The target is the N-terminal SAM-like domain of a phage integrase from Bacillota.

Target sequence: MKRGFKIEEDALAWEKSYKEHCKKDMSKSFGEFYKNYESDIRPRIKESTWRTKEYVVKYKILPYFKDMPMSSIKPLDVLKWQNGLLEMHNKKGNELSGTYLKTIQSQLSAIFNHAVRYYDLNGNPVKKAGQ

Starting nanobody, numbered sequentially: QVQLQESGGGTVQPGGSLKLSCSAAPEVFRPRTEFGWFRQAPGQEREFVAGIMWAGSSGYYADSVKGRFTISRDNAMNAVYLQMNSVKAEDTAVYYCAANLRRPGRPFSREDIYWGQGTQVTVSS

Folding the sequences together gives this model.
């Protein structure tokens, strides 16, 4: 309301510094951000679950996104990556299964949701690209 | 009933070091709780010093303390620290720990911020 300017100034000053920090983090590459994501969530995840996630990220996500700044990744980039996944083949020469494709996309979406929730990223580009 | 308690204040010589601690009940130390340090010199407005997210891996700082102060946290001890190095006379103030329990994605608001009682730091030449 109209009162409490001094108290609101404390909140605003804190928010300004927080947002500047988040902008610096989101200007880093996806690969660099993944290290933050790993550090943030690793203690809460069972070893077997983490190894599955780590494999998907290493072989299906990082090759495309590793060097792209987090803040620069747009829905069109995600769409191009999704189209690339449809053209990939496993070691037996078969296309990736629909279930596995959904798993890969869910892992990317989880990383972006984490950035939105904890690093003030504006939005999750995976949600806008379509599934 | 959010209760924060600062400790570690005292007198320190210019160029010296001091470590402040902030403790609170375990329910304050949730992954999404943000912690900060503010300070207030006599007759001055309270000013932001440093902040850190509980889940985050790094702190952020006011320009006046950047490179000299380090905020950190210890999940095992449910504590947040402010390491003050290369202290200056200008650092003399009451230091307050703050917890920000805002919901993610919402703007910062005074209603979500809880303050400790403060601890005095005096830099004496």
């Amino acid at each position: 309301m109209k009162r409490g300017f001094k108290i609101e100034e404390d909140a605003l000053a804190w928010e300004k510094s927080y947002k500047e920090h988040c902008k610096k983090d989101m200007s880093k590459s996806f690969g660099e951000f993944y290290k933050n994501y790993e550090s943030d969530i690793r203690p809460r995840i069972k070893e077997s679950t983490w190894r599955t996630k780590e494999y998907v990220v290493k072989y299906k996500i990082l090759p495309y996104f590793k060097d792209m700044p987090m803040s620069s990744i747009k829905p069109l980039d995600v769409l191009k990556w999704q189209n690339g996944l449809l053209e990939m083949h496993n070691k037996k020469g078969n296309e990736l299964s629909g279930t596995y494709l959904k798993t890969i996309q869910s892992q990317l979406s989880a990383i972006f949701n984490h950035a939105v929730r904890y690093y003030d990223l504006n939005g999750n580009p995976v949600k806008k690209a379509g599934q | 009933q959010v209760q924060l308690q600062e400790s570690g204040g005292g007198t320190v010589q210019p160029g010296g070091s001091l470590k402040l601690s902030c403790s609170a009940a375990p329910e304050v130390f949730r992954p999404r709780t943000e912690f900060g340090w503010f300070r207030q010199a006599p007759g001055q407005e309270r000013e932001f010093v440093a902040g850190i997210m509980w889940a985050g891996s790094s702190g952020y700082y006011a320009d006046s303390v950047k490179g000299r102060f380090t905020i950190s946290r210890d999940n095992a001890m449910n504590a947040v620290y402010l390491q003050m190095n290369s202290v200056k006379a200008e650092d003399t103030a009451v230091y307050y720990c703050a917890a920000n329990l805002r919901r993610p994605g919402r703007p910062f608001s005074r209603e979500d911020i809880y303050w400790g009682q403060g601890t005095q730091v005096t830099v004496s030449s």

All structures and binding effects here are computed predictions that no experiment has tested.

Problem: Round 1 makes G56H, G59L, R102K and I113A in the binder. Both glycines graze the target, Arg102 hydrogen-bonds to target Tyr18, and Ile113 rests against target Ala11 and Trp14. How does the variant compare with its parent, the starting design?

Solution: Predicted binding is far weaker, so the parent stays. No reliable complex emerges to show why, though alanine may be too short to cover Ile113's nonpolar patch.

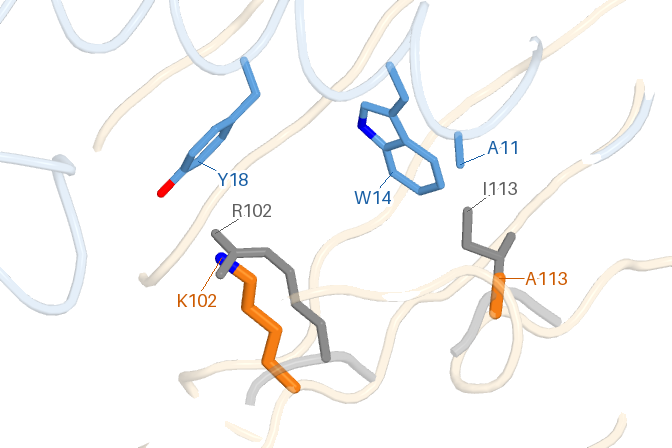
R102K and I113A are overlaid on the parent's pose, with old side chains gray, new ones orange, and target Ala11, Trp14 and Tyr18 blue. In every panel, a dashed line is a polar contact in that particular model; a bond that most other predictions lack is treated as absent in the text.

Problem: Round 2 combines M53R and G56V in CDR2 with N100I in CDR3. Met53 touches target Tyr18, Gly56 brushes target Asp40, and Asn100 lies against target Trp14. What follows?

Solution: The variant outperforms the parent in silico and replaces it. Arg53 keeps the Tyr18 contact, reaches target Tyr118, and hydrogen-bonds to Tyr18 and the backbone of target Arg117. Val56 meets target Asp40, Tyr118 and Tyr119, while Ile100 offers Trp14 a nonpolar neighbor. Wider coverage of these aromatic rings probably helps, though no substitution is isolated.

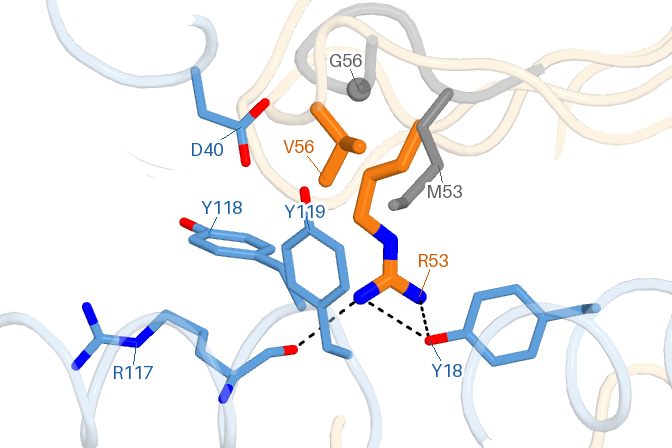
M53R and G56V appear with target Tyr18, Asp40, Arg117, Tyr118 and Tyr119.

Problem: Round 3 tries R32K, Y60N and F108W. In CDR1, Arg32 touches the target's like-charged Arg117. In CDR2, Tyr60 lies across target Trp14, Ser17, Tyr18 and His21, hydrogen-bonding to Trp14. In CDR3, Phe108 contacts target Trp14, Glu15 and Tyr18. Which way does predicted affinity move?

Solution: These substitutions are expected to reduce affinity sharply and are dropped. The binder cannot be placed with confidence, perhaps because asparagine lacks tyrosine's broad ring.

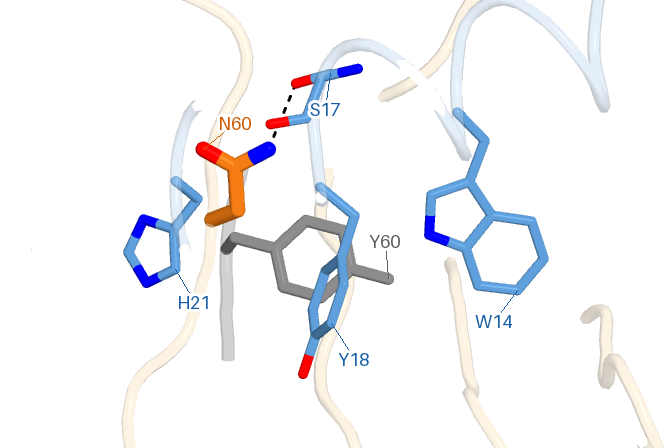
Y60N is shown with target Trp14, Ser17, Tyr18 and His21.

Problem: Round 4 replaces the same residues, with the same parent contacts, through R32W, Y60M and F108K. How does this set fare?

Solution: It underperforms badly in silico, and the parent stands. The model finds no convincing placement. Removing two rings from around target Trp14 and Tyr18 is a plausible cause.

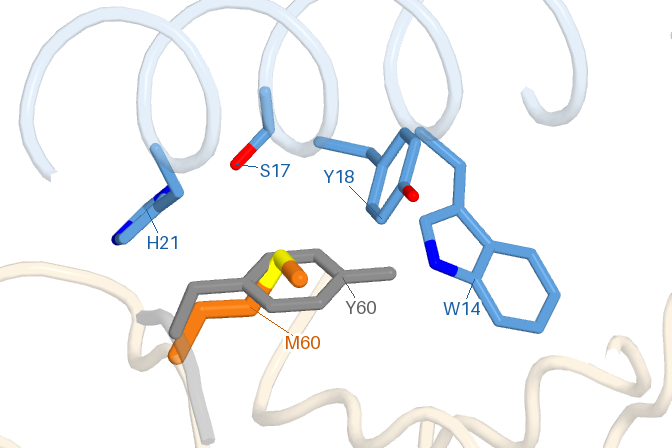
Target Trp14, Ser17, Tyr18 and His21 are drawn around Y60M.

Problem: Round 5 introduces S57K, F108L and I113L. Ser57 in CDR2 touches target Ser39 and hydrogen-bonds to target Asp40, while Phe108 and Ile113 both lean on target Trp14. What is the effect?

Solution: Predicted binding is weaker, and none is kept. Lys57 retains only a backbone hydrogen bond to Asp40. Leu108 touches target Ala11 and Glu15, and Leu113 target Ile7 and Ala11. Both leucines miss Trp14, suggesting that shape matters as well as hydrophobicity.

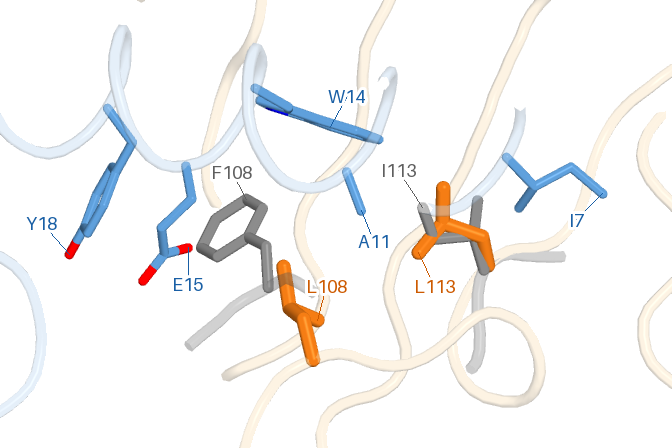
I113L and F108L appear with target Ile7, Ala11, Trp14, Glu15 and Tyr18.

Problem: Round 6 pairs Y60L with P107N. Tyr60 spans the target helix from Trp14 to His21, and Pro107 in CDR3 skims target Glu15. What happens?

Solution: The pair is expected to reduce affinity greatly and is discarded. No dependable pose results, but leucine can supply neither tyrosine's flat ring nor its side-chain hydrogen bond, which may explain the loss.

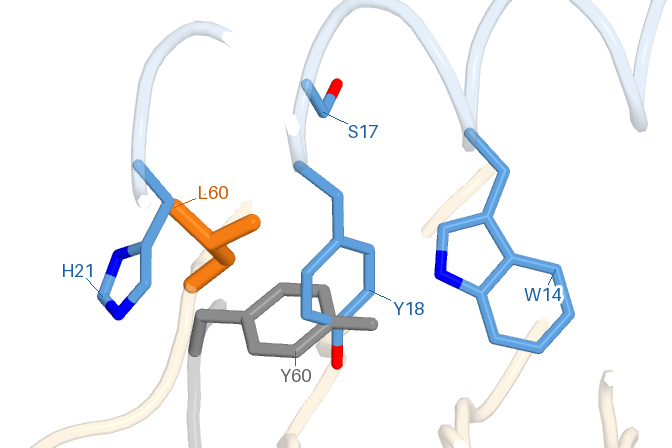
Y60L is drawn beside target Trp14, Ser17, Tyr18 and His21.

Problem: Round 7 makes R32L, P107V and I113L. Arg32 meets target Arg117, Pro107 grazes target Glu15, and Ile113 covers target Ala11 and Trp14. How do these nonpolar replacements compare?

Solution: Predicted binding is much weaker, so the parent remains. Leu32 and Val107 make no lasting contact, and Leu113 again sits on target Ile7 and Ala11. Binder Phe108 also loses Trp14, so uncovering that ring may be the cost.

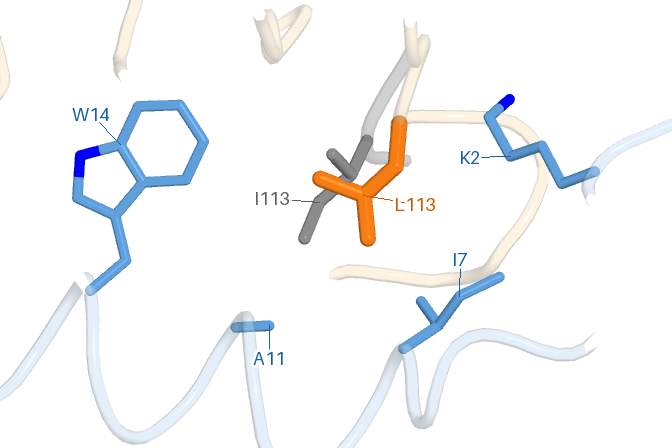
I113L is shown with target Lys2, Ile7, Ala11 and Trp14.

Problem: Round 8 brings G36N, A55Y, I100M and I113W. Gly36 lightly touches target Trp14, both isoleucines press against it, and Ala55 contacts target Tyr118. What is the result?

Solution: The variant heavily underperforms in silico and is set aside. Its binding geometry is uncertain, though larger side chains could crowd these sites.

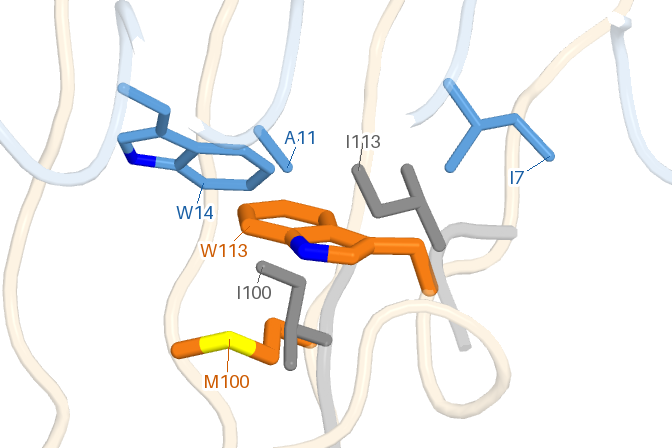
I113W and I100M are overlaid on the parent's pose near target Ile7, Ala11 and Trp14.

Problem: Round 9 makes P107R and S109Y in CDR3. Pro107 only brushes target Glu15, and Ser109 skims target Ala11, Leu12 and Glu15. How does the prediction respond?

Solution: The pair is expected to enhance affinity and carries forward. Arg107 lies against Glu15 and forms a salt bridge with it, while Tyr109 covers Leu12. Charge pairing, added nonpolar contact or both may account for the gain.

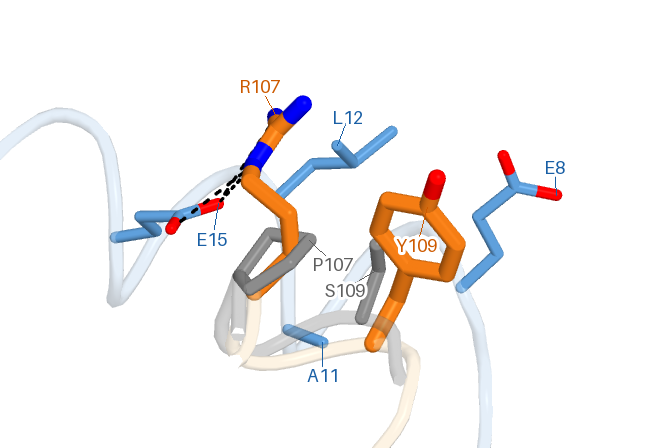
S109Y and P107R appear with target Glu8, Ala11, Leu12 and Glu15.

Problem: Round 10 tests R32T, V56I and Y114D. Arg32 is near target Arg117, Val56 touches target Tyr119, and binder Tyr114 has no consistent target partner. What do you expect?

Solution: This variant underperforms in silico and is not retained. Thr32 touches target Tyr118, and Ile56 reaches target Asp40, Tyr118 and Tyr119. However, neighboring binder Ser57 loses its hydrogen bonds to Asp40, which may outweigh the added packing.

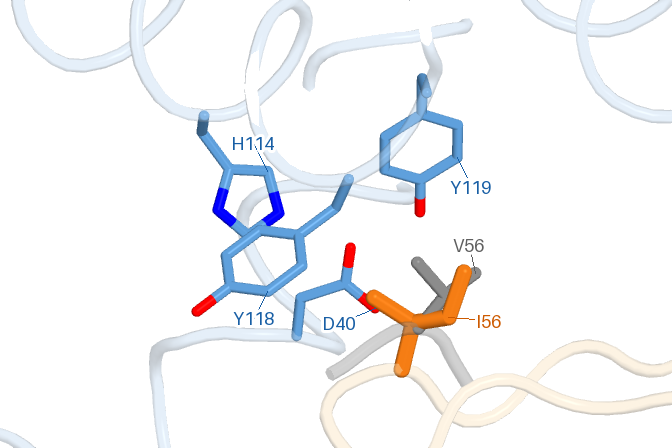
V56I is shown with target Asp40, His114, Tyr118 and Tyr119.

Problem: Round 11 combines E34Y, G51W and S57R. Glu34 in CDR1 rests on target Trp14 and Tyr18, Gly51 grazes Trp14, and Ser57 hydrogen-bonds to target Asp40. What do larger residues do here?

Solution: Predicted binding is far weaker, leaving the parent in place. Tyr34 hydrogen-bonds to the backbone of target Tyr118, and Trp51 meets target Trp14, Ser17 and Tyr18. Yet the binder shifts, Arg57 finds no steady partner, and binder Arg53 loses Tyr18. The added bulk probably disturbs the existing fit.

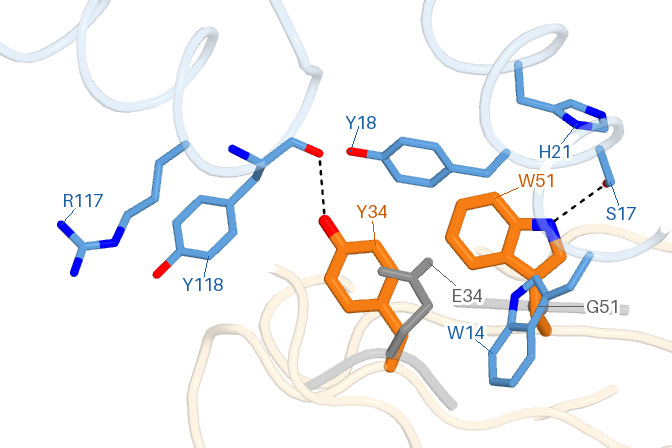
E34Y and G51W appear with target Trp14, Ser17, Tyr18 and Tyr118.

Problem: Round 12 makes R32S, E34L, S57T and S58N. Arg32 lies near target Arg117, Glu34 against target Trp14 and Tyr18, and Ser57 against target Ser39 and Asp40. Ser58 brushes target His21 and Asp25. How does the set fare?

Solution: Predicted binding is stronger, making this the new parent. Leu34 keeps both aromatic contacts, and Thr57 preserves serine's interactions while adding hydrogen bonds to the backbone of Ser39 and Asp40. Ser32 and Asn58 hardly engage the target. The extra bonds, less repulsion near Arg117 and removal of a charge beside the rings could all contribute.

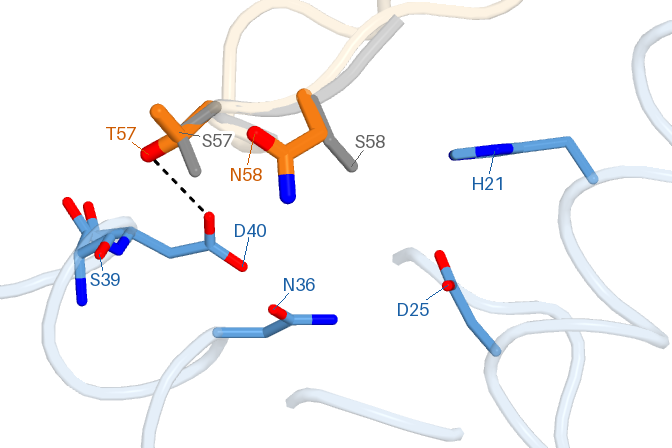
S57T and S58N are drawn with target His21, Asp25, Asn36, Ser39 and Asp40.

Problem: Round 13 tries F35P, Y60K and E111I. Phe35 grazes target Trp14, Tyr60 covers and hydrogen-bonds to it, and Glu111 has no stable target contact. What follows?

Solution: The set is expected to reduce affinity steeply and is dropped. Pro35 still grazes Trp14, and Ile111 touches target Leu12. Lys60 forms a salt bridge with target Asp25 but leaves target Trp14 and Ser17, and the binder moves. The new contacts apparently cannot offset this, and proline may also distort the backbone.

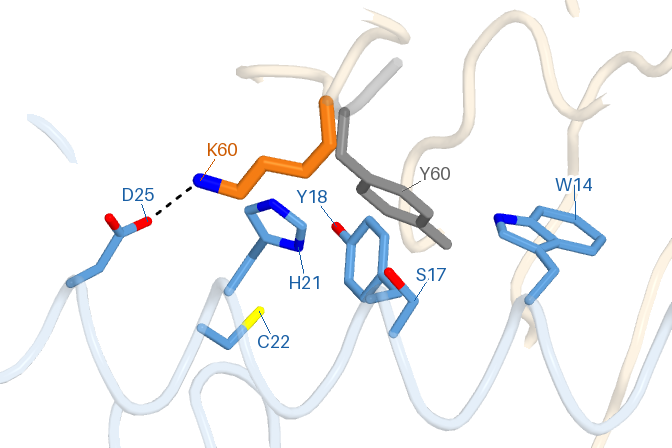
Y60K appears with target Trp14, Ser17, Tyr18, His21, Cys22 and Asp25.

Problem: Round 14 introduces T57I, I100Q, R107Q and F108W. Thr57 hydrogen-bonds to target Ser39 and Asp40, Ile100 and Phe108 contact target Trp14, and Arg107 pairs with target Glu15. What is the effect?

Solution: In silico the variant underperforms, so the parent is kept. Gln100 and Trp108 still touch Trp14, but Ile57 keeps only the hydrogen bond from its own backbone. Gln107 loses the salt bridge, and Trp108 loses a backbone hydrogen bond to Glu15. These polar losses are a likely cause.

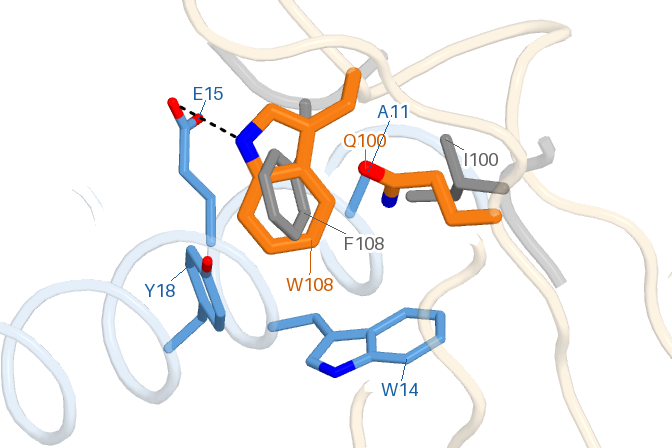
F108W and I100Q are shown with target Ala11, Trp14, Glu15 and Tyr18.

Problem: Round 15 pairs Y60E with R103D. Tyr60 covers target Trp14, Ser17, Tyr18 and His21, while Arg103 in CDR3 skims target Val116 and Arg117. How do acidic replacements compare?

Solution: Predicted binding is much weaker, and neither is kept. No trustworthy complex is modeled, though glutamate seems poorly suited to the largely aromatic surface under Tyr60.

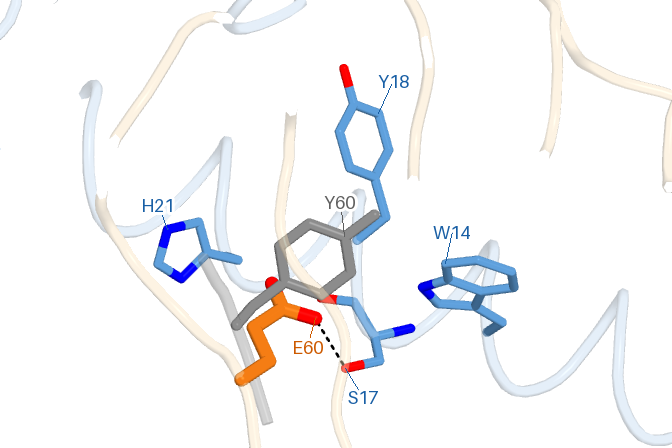
Y60E is drawn with target Trp14, Ser17, Tyr18 and His21.

The best design comes from round 12, and its predicted binding is far stronger than the starting nanobody's. It carries R32S, E34L, M53R, G56V, S57T, S58N, N100I, P107R and S109Y.

Final sequence: QVQLQESGGGTVQPGGSLKLSCSAAPEVFRPSTLFGWFRQAPGQEREFVAGIRWAVTNGYYADSVKGRFTISRDNAMNAVYLQMNSVKAEDTAVYYCAAILRRPGRRFYREDIYWGQGTQVTVSS

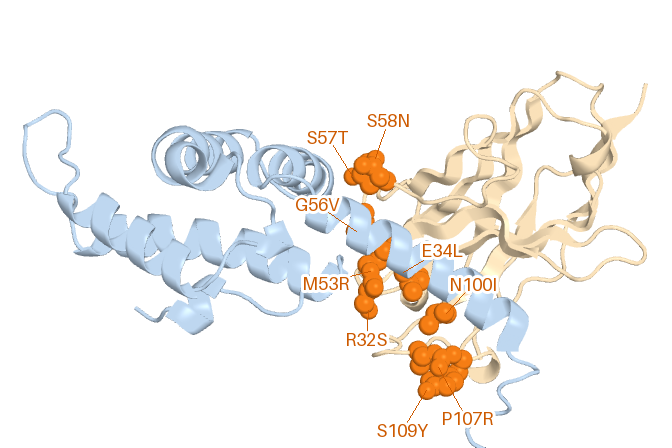
The final complex shows the target in pale blue, the binder in pale orange and the substituted side chains as orange spheres.

The predictions favor a binder that surrounds target Trp14 and Tyr18 with fitted aromatic and nonpolar side chains: Leu34, Tyr60, Ile100, Phe108 and Ile113, supported by framework Phe38 and Phe48. Every variant replacing Tyr60, Phe108 or Ile113 underperforms in silico, although each also carries other substitutions.

Around that core, they favor positive binder residues facing target acids, with Arg46 at Asp10 and Arg107 at Glu15. In CDR2 they favor Arg53 bridging target Tyr18 and Tyr118, a compact Val56 against target Tyr119, and a small hydroxyl-bearing residue at 57 for target Ser39 and Asp40. They discourage uncovering Trp14, adding bulk that may displace the binder, and giving up established hydrogen bonds for extra packing.